Mutating a minibinder against an Anaplasma adenylyltransferase

The target is a probable nicotinate-nucleotide adenylyltransferase from Anaplasma.

Target sequence: MVVGILGGSFDPPHEGHLHVASELMKLLQLDAVWWIVAINPQKLEGAHSLEDRVSMVENVIARYRSMKVMCADSPYSYKVVRNLQAKYPRARFVWIAGSDTLSTMHKWYRWEQFCKLLPIVLLERPGYVYNVLRMPFAVAMECERVPDLKFLLNKRRKGWNIVRGKICTASSTQIRNAMPKRRGTAVY

Starting binder sequence: MITIRQLIDRAKSEFGGILEVFVFAYFKDFLRRNGLDPSLANSGEVSDELADRFIEYVRELKKNQ

Folding the sequences together gives this model.
């Protein structure tokens, strides 16, 4: 069983989160995606409680049989993953996120060792290609980047890569983004 | 005054097929950030002015996603 881990505050959950989960589930042929809600105390006014964030994620994923929500058992992704691997030794976990996460991953607790715990697959957003590969994590962990996804997921089972959306058809995100926007956008 | 249903339909029209679950999540977040009880999302009607402010909030939120 191959399980994607989507970690975040989900405060609130948004379309980008679901896009990453659903797109990478298809591209990587994941059996499930577990949404791991961060438990860090919210210090800012307007922050939603853990219970509210879990409830909102439950509503978002309600139509997806292969998605479920869980609370993080540590503020550190490294420890969350280690604990999941210990609890579910027969599962193969894959850390999934948007490529914008590269801007902060080098600040994560034991982020170099994190890259060696499990495969990390990041969904690229159009227009970020050069910027994301220059981020500190991508530069520092270049030797751990594995371009062949089948090899990364099935043989090496650790390291990272960035992937583009699989659908480059007339209805793909790339085609929609390249099309003239509705009349107002084209003449802004 | 418009109903919550009408507000959801307006958001779906404005933002090109946004899923209702996100409209609800964003509206609860908007209410909380404006000092209003998020449970109002379940209770009936909002002023046209509040609806306009919410639609603008979603527009700004999507710029930052």
């Amino acid at each position: 069983m191959v399980v994607g881990i989507l970690g975040g505050s989900f405060d609130p959950p948004h379309e980008g989160h679901l896009h990453v989960a659903s797109e990478l589930m298809k591209l990587l042929q994941l059996d499930a995606v577990w949404w791991i809600v961060a438990i860090n105390p919210q210090k800012l006014e307007g922050a939603h409680s853990l219970e509210d964030r879990v409830s909102m994620v439950e509503n978002v994923i309600a139509r997806y049989r292969s998605m479920k929500v869980m609370c993080a058992d540590s503020p550190y992704s490294y420890k969350v993953v280690r604990n999941l691997q210990a609890k579910y030794p027969r599962a193969r976990f894959v850390w999934i996120a948007g490529s914008d996460t590269l801007s902060t991953m080098h600040k994560w607790y034991r982020w170099e060792q994190f890259c060696k715990l499990l495969p990390i697959v990041l969904l690229e957003r159009p227009g970020y290609v050069y910027n994301v590969l220059r981020m500190p994590f991508a530069v520092a962990m270049e030797c751990e980047r594995v371009p062949d996804l089948k090899f990364l997921l099935n043989k090496r089972r650790k390291g990272w890569n960035i992937v583009r959306g699989k659908i480059c058809t007339a209805s793909s995100t790339q085609i929609r983004n390249a099309m003239p926007k509705r009349r107002g956008t084209a003449v802004y | 005054m418009i109903t919550i249903r009408q507000l959801i339909d307006r958001a779906k029209s404005e933002f090109g097929g946004i899923l209702e679950v996100f409209v609800f999540a964003y509206f609860k977040d908007f209410l909380r950030r404006n000092g209003l009880d998020p449970s109002l999302a379940n209770s009936g009607e909002v002023s046209d002015e509040l609806a306009d402010r919410f639609i603008e909030y979603v527009r700004e939120l999507k710029k930052n996603q």

All structures and binding outcomes here come from computer prediction, and none has been measured.

What happens when the binder is changed from L to Y at position 19? Predicted affinity decreases sharply. L19 sits in a loop and only grazes the target's L18, yet with tyrosine the binder can no longer be placed reliably. So light a contact does not explain the loss, though the ring may be too bulky here.

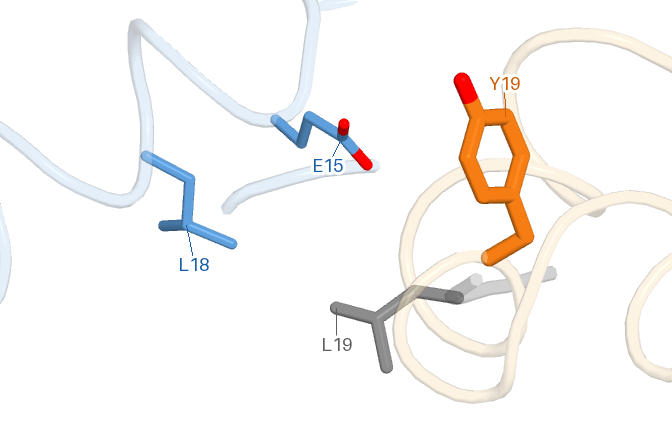
L to Y at position 19 near target E15 and L18, with the old side chain gray, the new one orange and target residues blue. In every panel, a dashed line is a polar contact in that particular model; the text follows the consensus of the predictions, so the two can differ.

How does the binder fare with A to W at position 25? The mutation brings a large decrease in predicted affinity. A25, in the second helix, lightly touches the target's P12, P13 and M56, and the tryptophan variant has no dependable binding position. A gap that accommodates a methyl group probably cannot take a double ring.

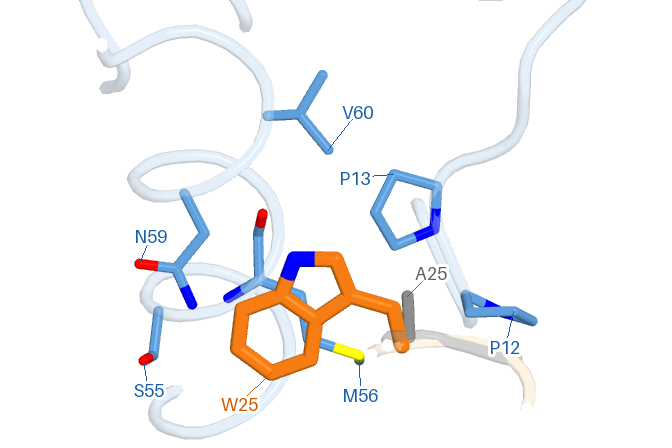
A to W at position 25, overlaid on the parent's pose, with target P12, P13, M56 and their neighbors.

What follows from D to P at position 29? Predicted affinity increases greatly, and this variant becomes the parent sequence. D29, in the second helix, lay against the target's P12 and hydrogen bonded to its H48, whereas proline rests on target D52 and M56. Elsewhere, binder Y26 reaches target M56, binder R33 hydrogen bonds to the backbone of target G46, and binder Y57 meets target H48. Proline often disrupts helices, but here its compact ring may let the surfaces settle together while removing a negative charge near the acidic D52.

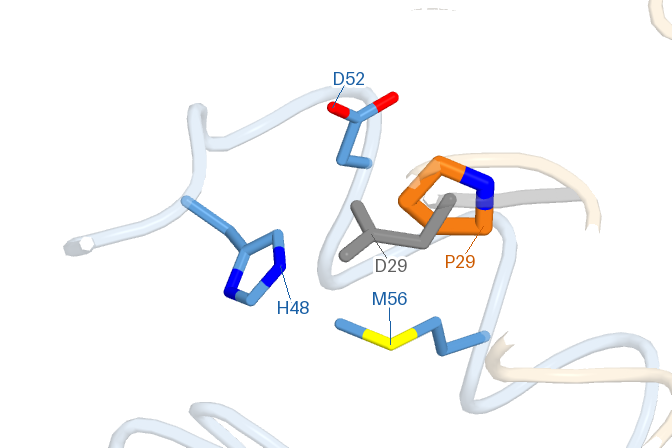
D to P at position 29 with target H48, D52 and M56, the earlier binder overlaid on the variant's pose.

What does the next round, Y to E at position 26, produce? A steep decrease in predicted affinity. From the second helix, Y26 covers the target's P12 and M56 and hydrogen bonds to the backbone of its P13. Glutamate leaves the binding position uncertain, plausibly because it puts a charge against nonpolar side chains and cannot stand in for the ring and its hydroxyl.

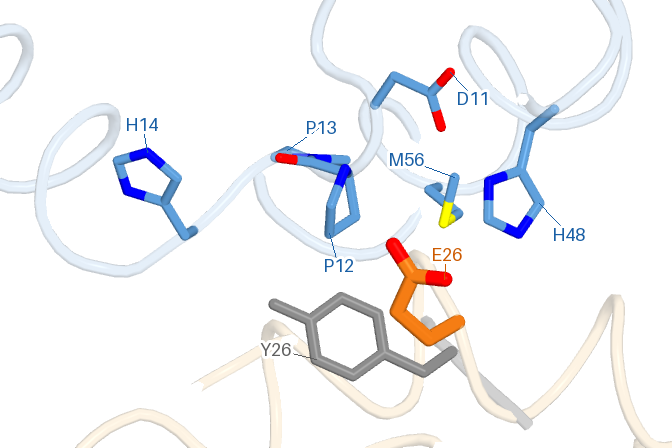
Y to E at position 26, overlaid on the parent's pose, with target P12, P13, M56 and nearby residues.

What is the effect of I to T at position 18? Predicted affinity decreases by a wide margin. The binder's I18, a loop residue, now just brushes the target's E15, but the threonine variant yields no trustworthy complex. That contact hardly accounts for the result; the larger, more hydrophobic isoleucine may help hold the loop in shape.

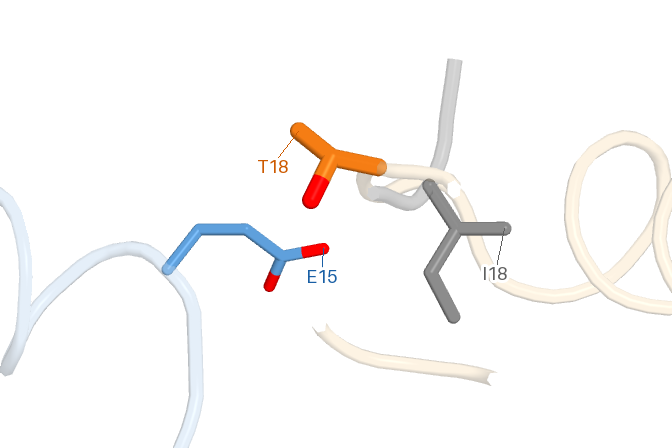
I to T at position 18 beside target E15.

How does F to R at position 22 turn out? There is a large decrease in predicted affinity. F22 projects from the second helix into a patch formed by the target's P13, H14, E15, L18 and V60. With arginine, no convincing arrangement emerges. Although E15 offers an opposite charge, the patch seems to need a flat, nonpolar ring.

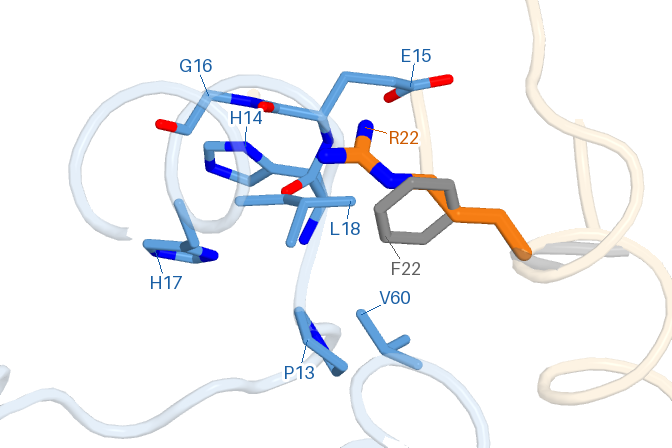
F to R at position 22, overlaid on the parent's pose, among target residues including P13, H14, E15, L18 and V60.

What comes of G to I at position 44? Predicted affinity increases, and the mutation joins P29 in the parent sequence. Neither residue at this loop position stays in touch with the target, but binder P29 gains contact with target H48, and binder R32 with target D52. The benefit appears indirect, perhaps because isoleucine restricts a loop that glycine left flexible.

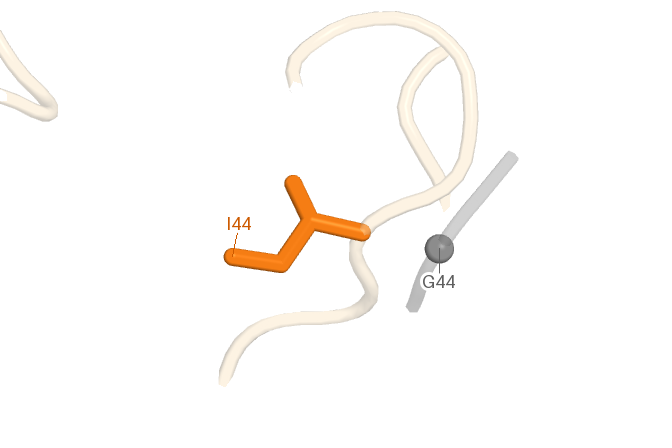
G to I at position 44, with no target residue close enough to be drawn.

What does K to Y at position 28 do? It decreases predicted affinity substantially. K28, in the second helix, lies along the target's N59 and hydrogen bonds to it. Tyrosine makes no lasting contact, the binder shifts, and its R32 leaves target D52. A flexible chain ending in an amine can probably reach the asparagine in a way that a rigid ring cannot.

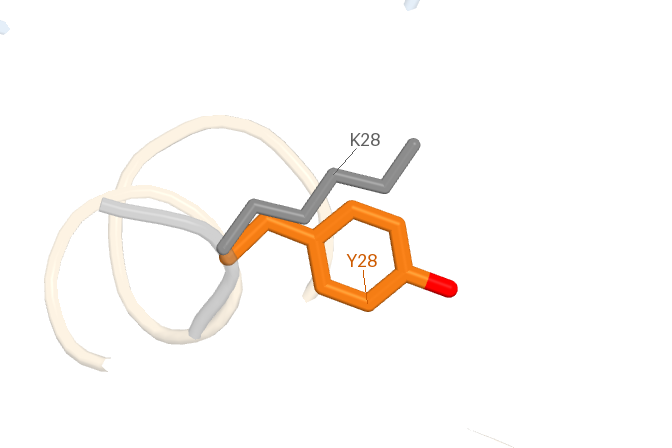
K to Y at position 28, the earlier binder overlaid on the variant's pose, with no target residue in range.

What about F to Y at position 22? Predicted affinity again decreases steeply. Tyrosine keeps phenylalanine's contacts with the target's H14, E15 and V60 but loses those with its P13 and L18. The only chemical difference is a hydroxyl, which suggests that this patch has little room, or no good partner, for a polar tip.

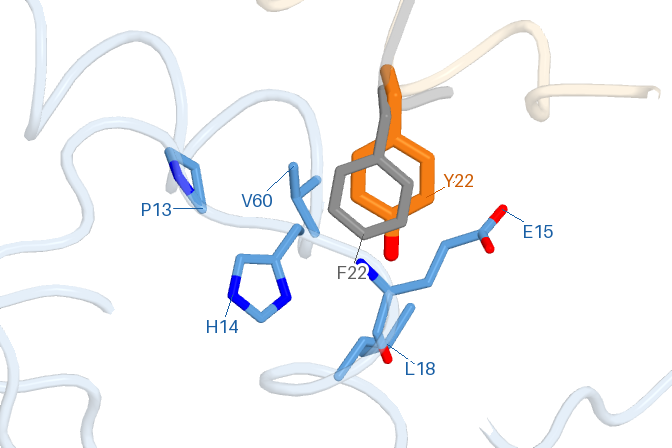
F to Y at position 22 with target P13, H14, E15, L18 and V60.

Where does P to H at position 29 lead? To a large decrease in predicted affinity. Histidine retains proline's contacts with the target's H48, D52 and M56 and adds a hydrogen bond to H48, while binder K62 forms a salt bridge with target E15. However, binder Y26 leaves target M56, binder K28 loses its hydrogen bond to target N59, and binder R32 parts from target D52. The new bonds apparently cannot repay the disturbance along the helix.

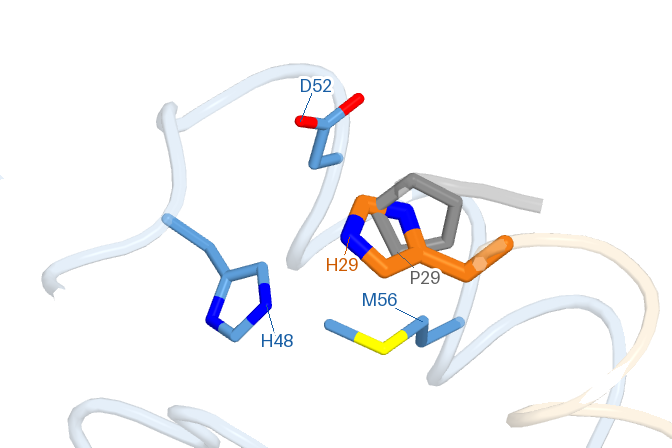
P to H at position 29 with target H48, D52 and M56.

How does L to Y at position 19 fare in the current parent sequence? As before, predicted affinity decreases sharply. L19 now rests against the target's E15, and tyrosine gives up that contact as the binder moves. Binder V21 picks up target H14 and E15, and binder A25 meets target P13, but binder F22 loses all of those partners. Displacing F22 is a likely part of the cost.

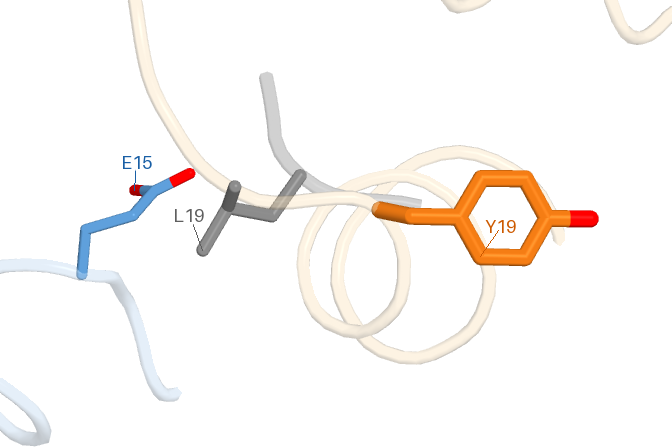
L to Y at position 19 beside target E15.

What results from F to K at position 22? The decrease in predicted affinity is large. Phenylalanine's broad contact with the target, from P13 across to V60, gives way to a complex that cannot be modelled with confidence. Taken with arginine and tyrosine, lysine suggests that this site rejects polar ends, whether charged or neutral.

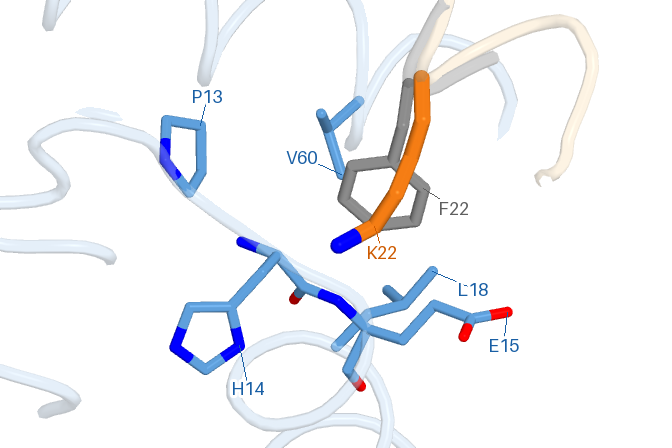
F to K at position 22, overlaid on the parent's pose, with target P13, H14, E15, L18 and V60.

What happens with P to R at position 29? Predicted affinity decreases heavily. Proline nestles against the target's H48, D52 and M56, while arginine leaves the binder without a clear position. A salt bridge to D52 is conceivable, but the long side chain is probably too much for this space.

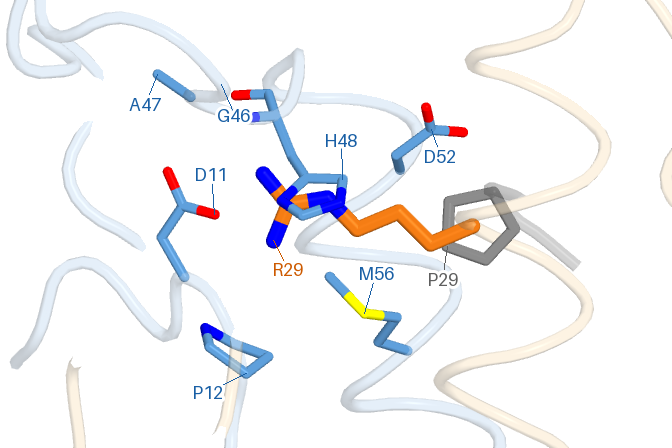
P to R at position 29, overlaid on the parent's pose, with target H48, D52, M56 and surrounding residues.

How does the design respond to F to R at position 24? Its predicted affinity decreases. F24, in the second helix, leans on the target's N59, and arginine does not maintain that contact. Binder K28 also loses N59, and binder P29 loses target H48. The ring may help seat this whole side of the helix.

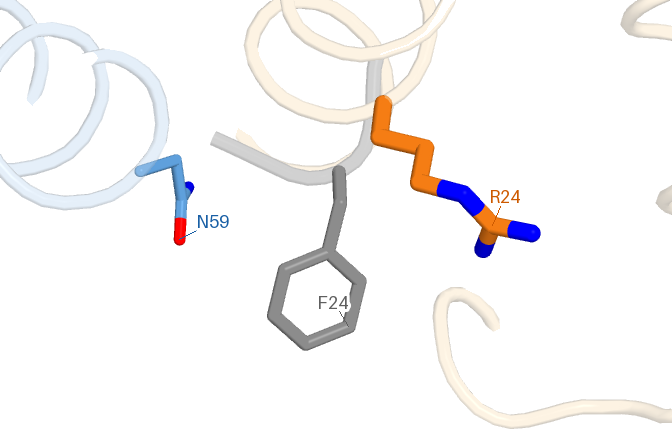
F to R at position 24 beside target N59.

What is the outcome of P to M at position 29? Predicted affinity decreases in this round. Methionine touches the target's H48, D52 and M56 just as proline does, but binder A25 and Y26 come away from M56, and binder K28 loses its hydrogen bond to target N59. Being nonpolar seems insufficient, as a longer side chain may hold its neighbors off the surface.

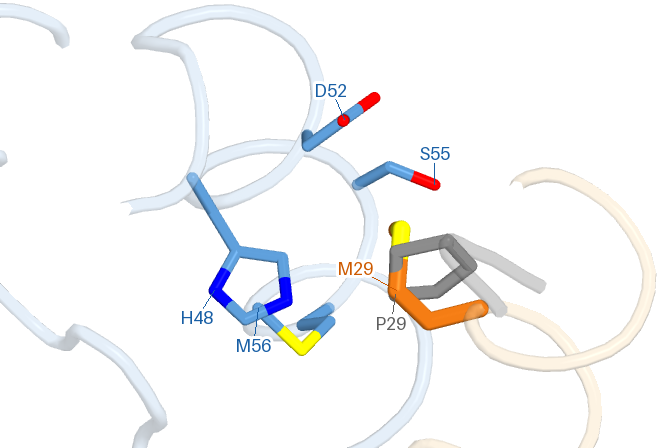
P to M at position 29 with target H48, D52, S55 and M56.

What does Y to E at position 26 give now that the binder carries I44? Once more, a large decrease in predicted affinity. The parent's tyrosine still lies on the target's P12 and M56 and bonds to the backbone of its P13, and the glutamate variant again cannot be placed with any certainty. The need for this side chain appears to persist despite the altered loop.

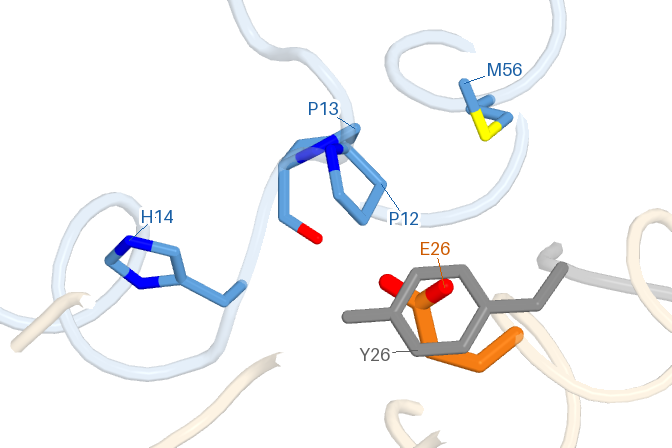
Y to E at position 26 with target P12, P13, H14 and M56.

How does P to N at position 29 compare? Predicted affinity decreases. Asparagine keeps proline's contacts with the target's D52 and M56 and hydrogen bonds to its H48, and binder K62 gains a salt bridge with target E15. Meanwhile, binder A25 loses target M56 and binder K28 loses target N59. Aspartate, histidine and asparagine all bond to H48 yet trail proline, so shape probably matters more here than that bond.

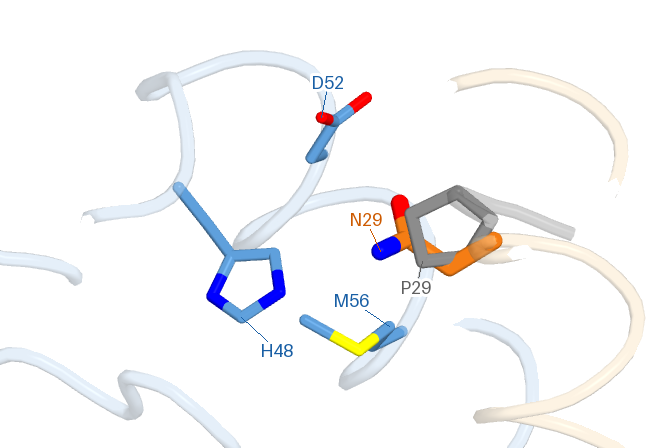
P to N at position 29 with target H48, D52 and M56.

What follows from F to S at position 24? The result is a decrease in predicted affinity. Serine lacks phenylalanine's contact with the target's N59, and, as with arginine, binder K28 loses N59 and binder P29 loses target H48. Similar losses from a long residue and a short one point to the missing ring as the likely cause.

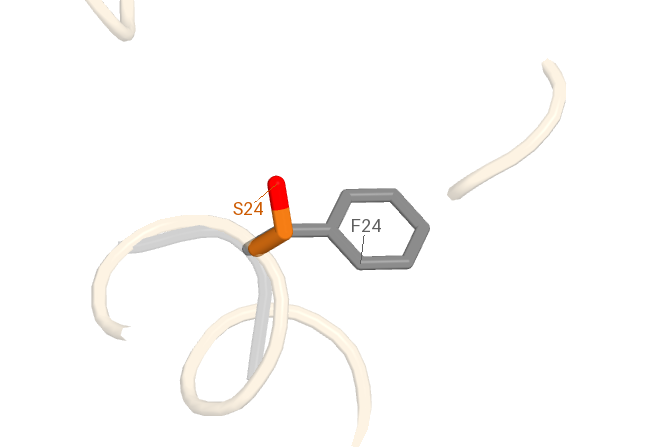
F to S at position 24, the earlier binder overlaid on the variant's pose, with no target residue in range.

The best design overall carries D to P at position 29 and G to I at position 44. Its interface is modelled with confidence, and its predicted affinity increases greatly over the start.

Final binder sequence: MITIRQLIDRAKSEFGGILEVFVFAYFKPFLRRNGLDPSLANSIEVSDELADRFIEYVRELKKNQ

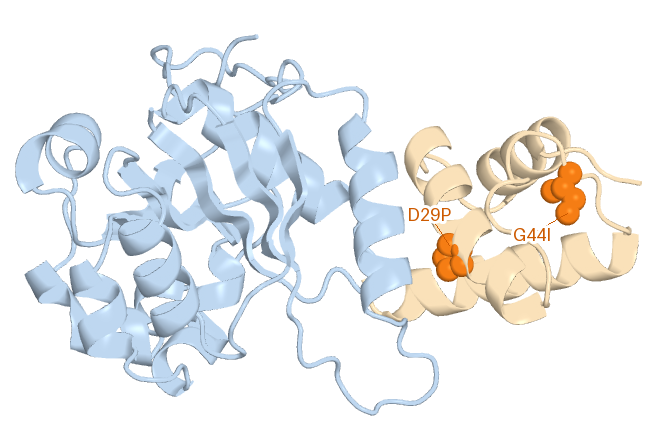
The final complex, with the target pale blue, the binder pale orange and side chains that differ from the start as orange spheres.

For this target, the predictions favor a closely fitted second helix in the binder. It needs phenylalanine at 22 for the target patch around P13, L18 and V60, a small residue at 25 against target M56, and tyrosine at 26 for target P12, M56 and the P13 backbone. Phenylalanine at 24 and lysine at 28 suit target N59, and compact proline at 29 suits target H48, D52 and M56. Binder R32 adds a salt bridge to target D52, while binder R33 and Y57 engage the target loop from G46 to H48, though these positions were never varied. In the binder's loops, the predictions favor isoleucine at 18, leucine at 19 and isoleucine at 44. They argue against bulky rings at 19, 25 and 28, polar or charged replacements at 22, 24 and 26, and any hydrogen bond at 29 that comes at the expense of the surrounding fit.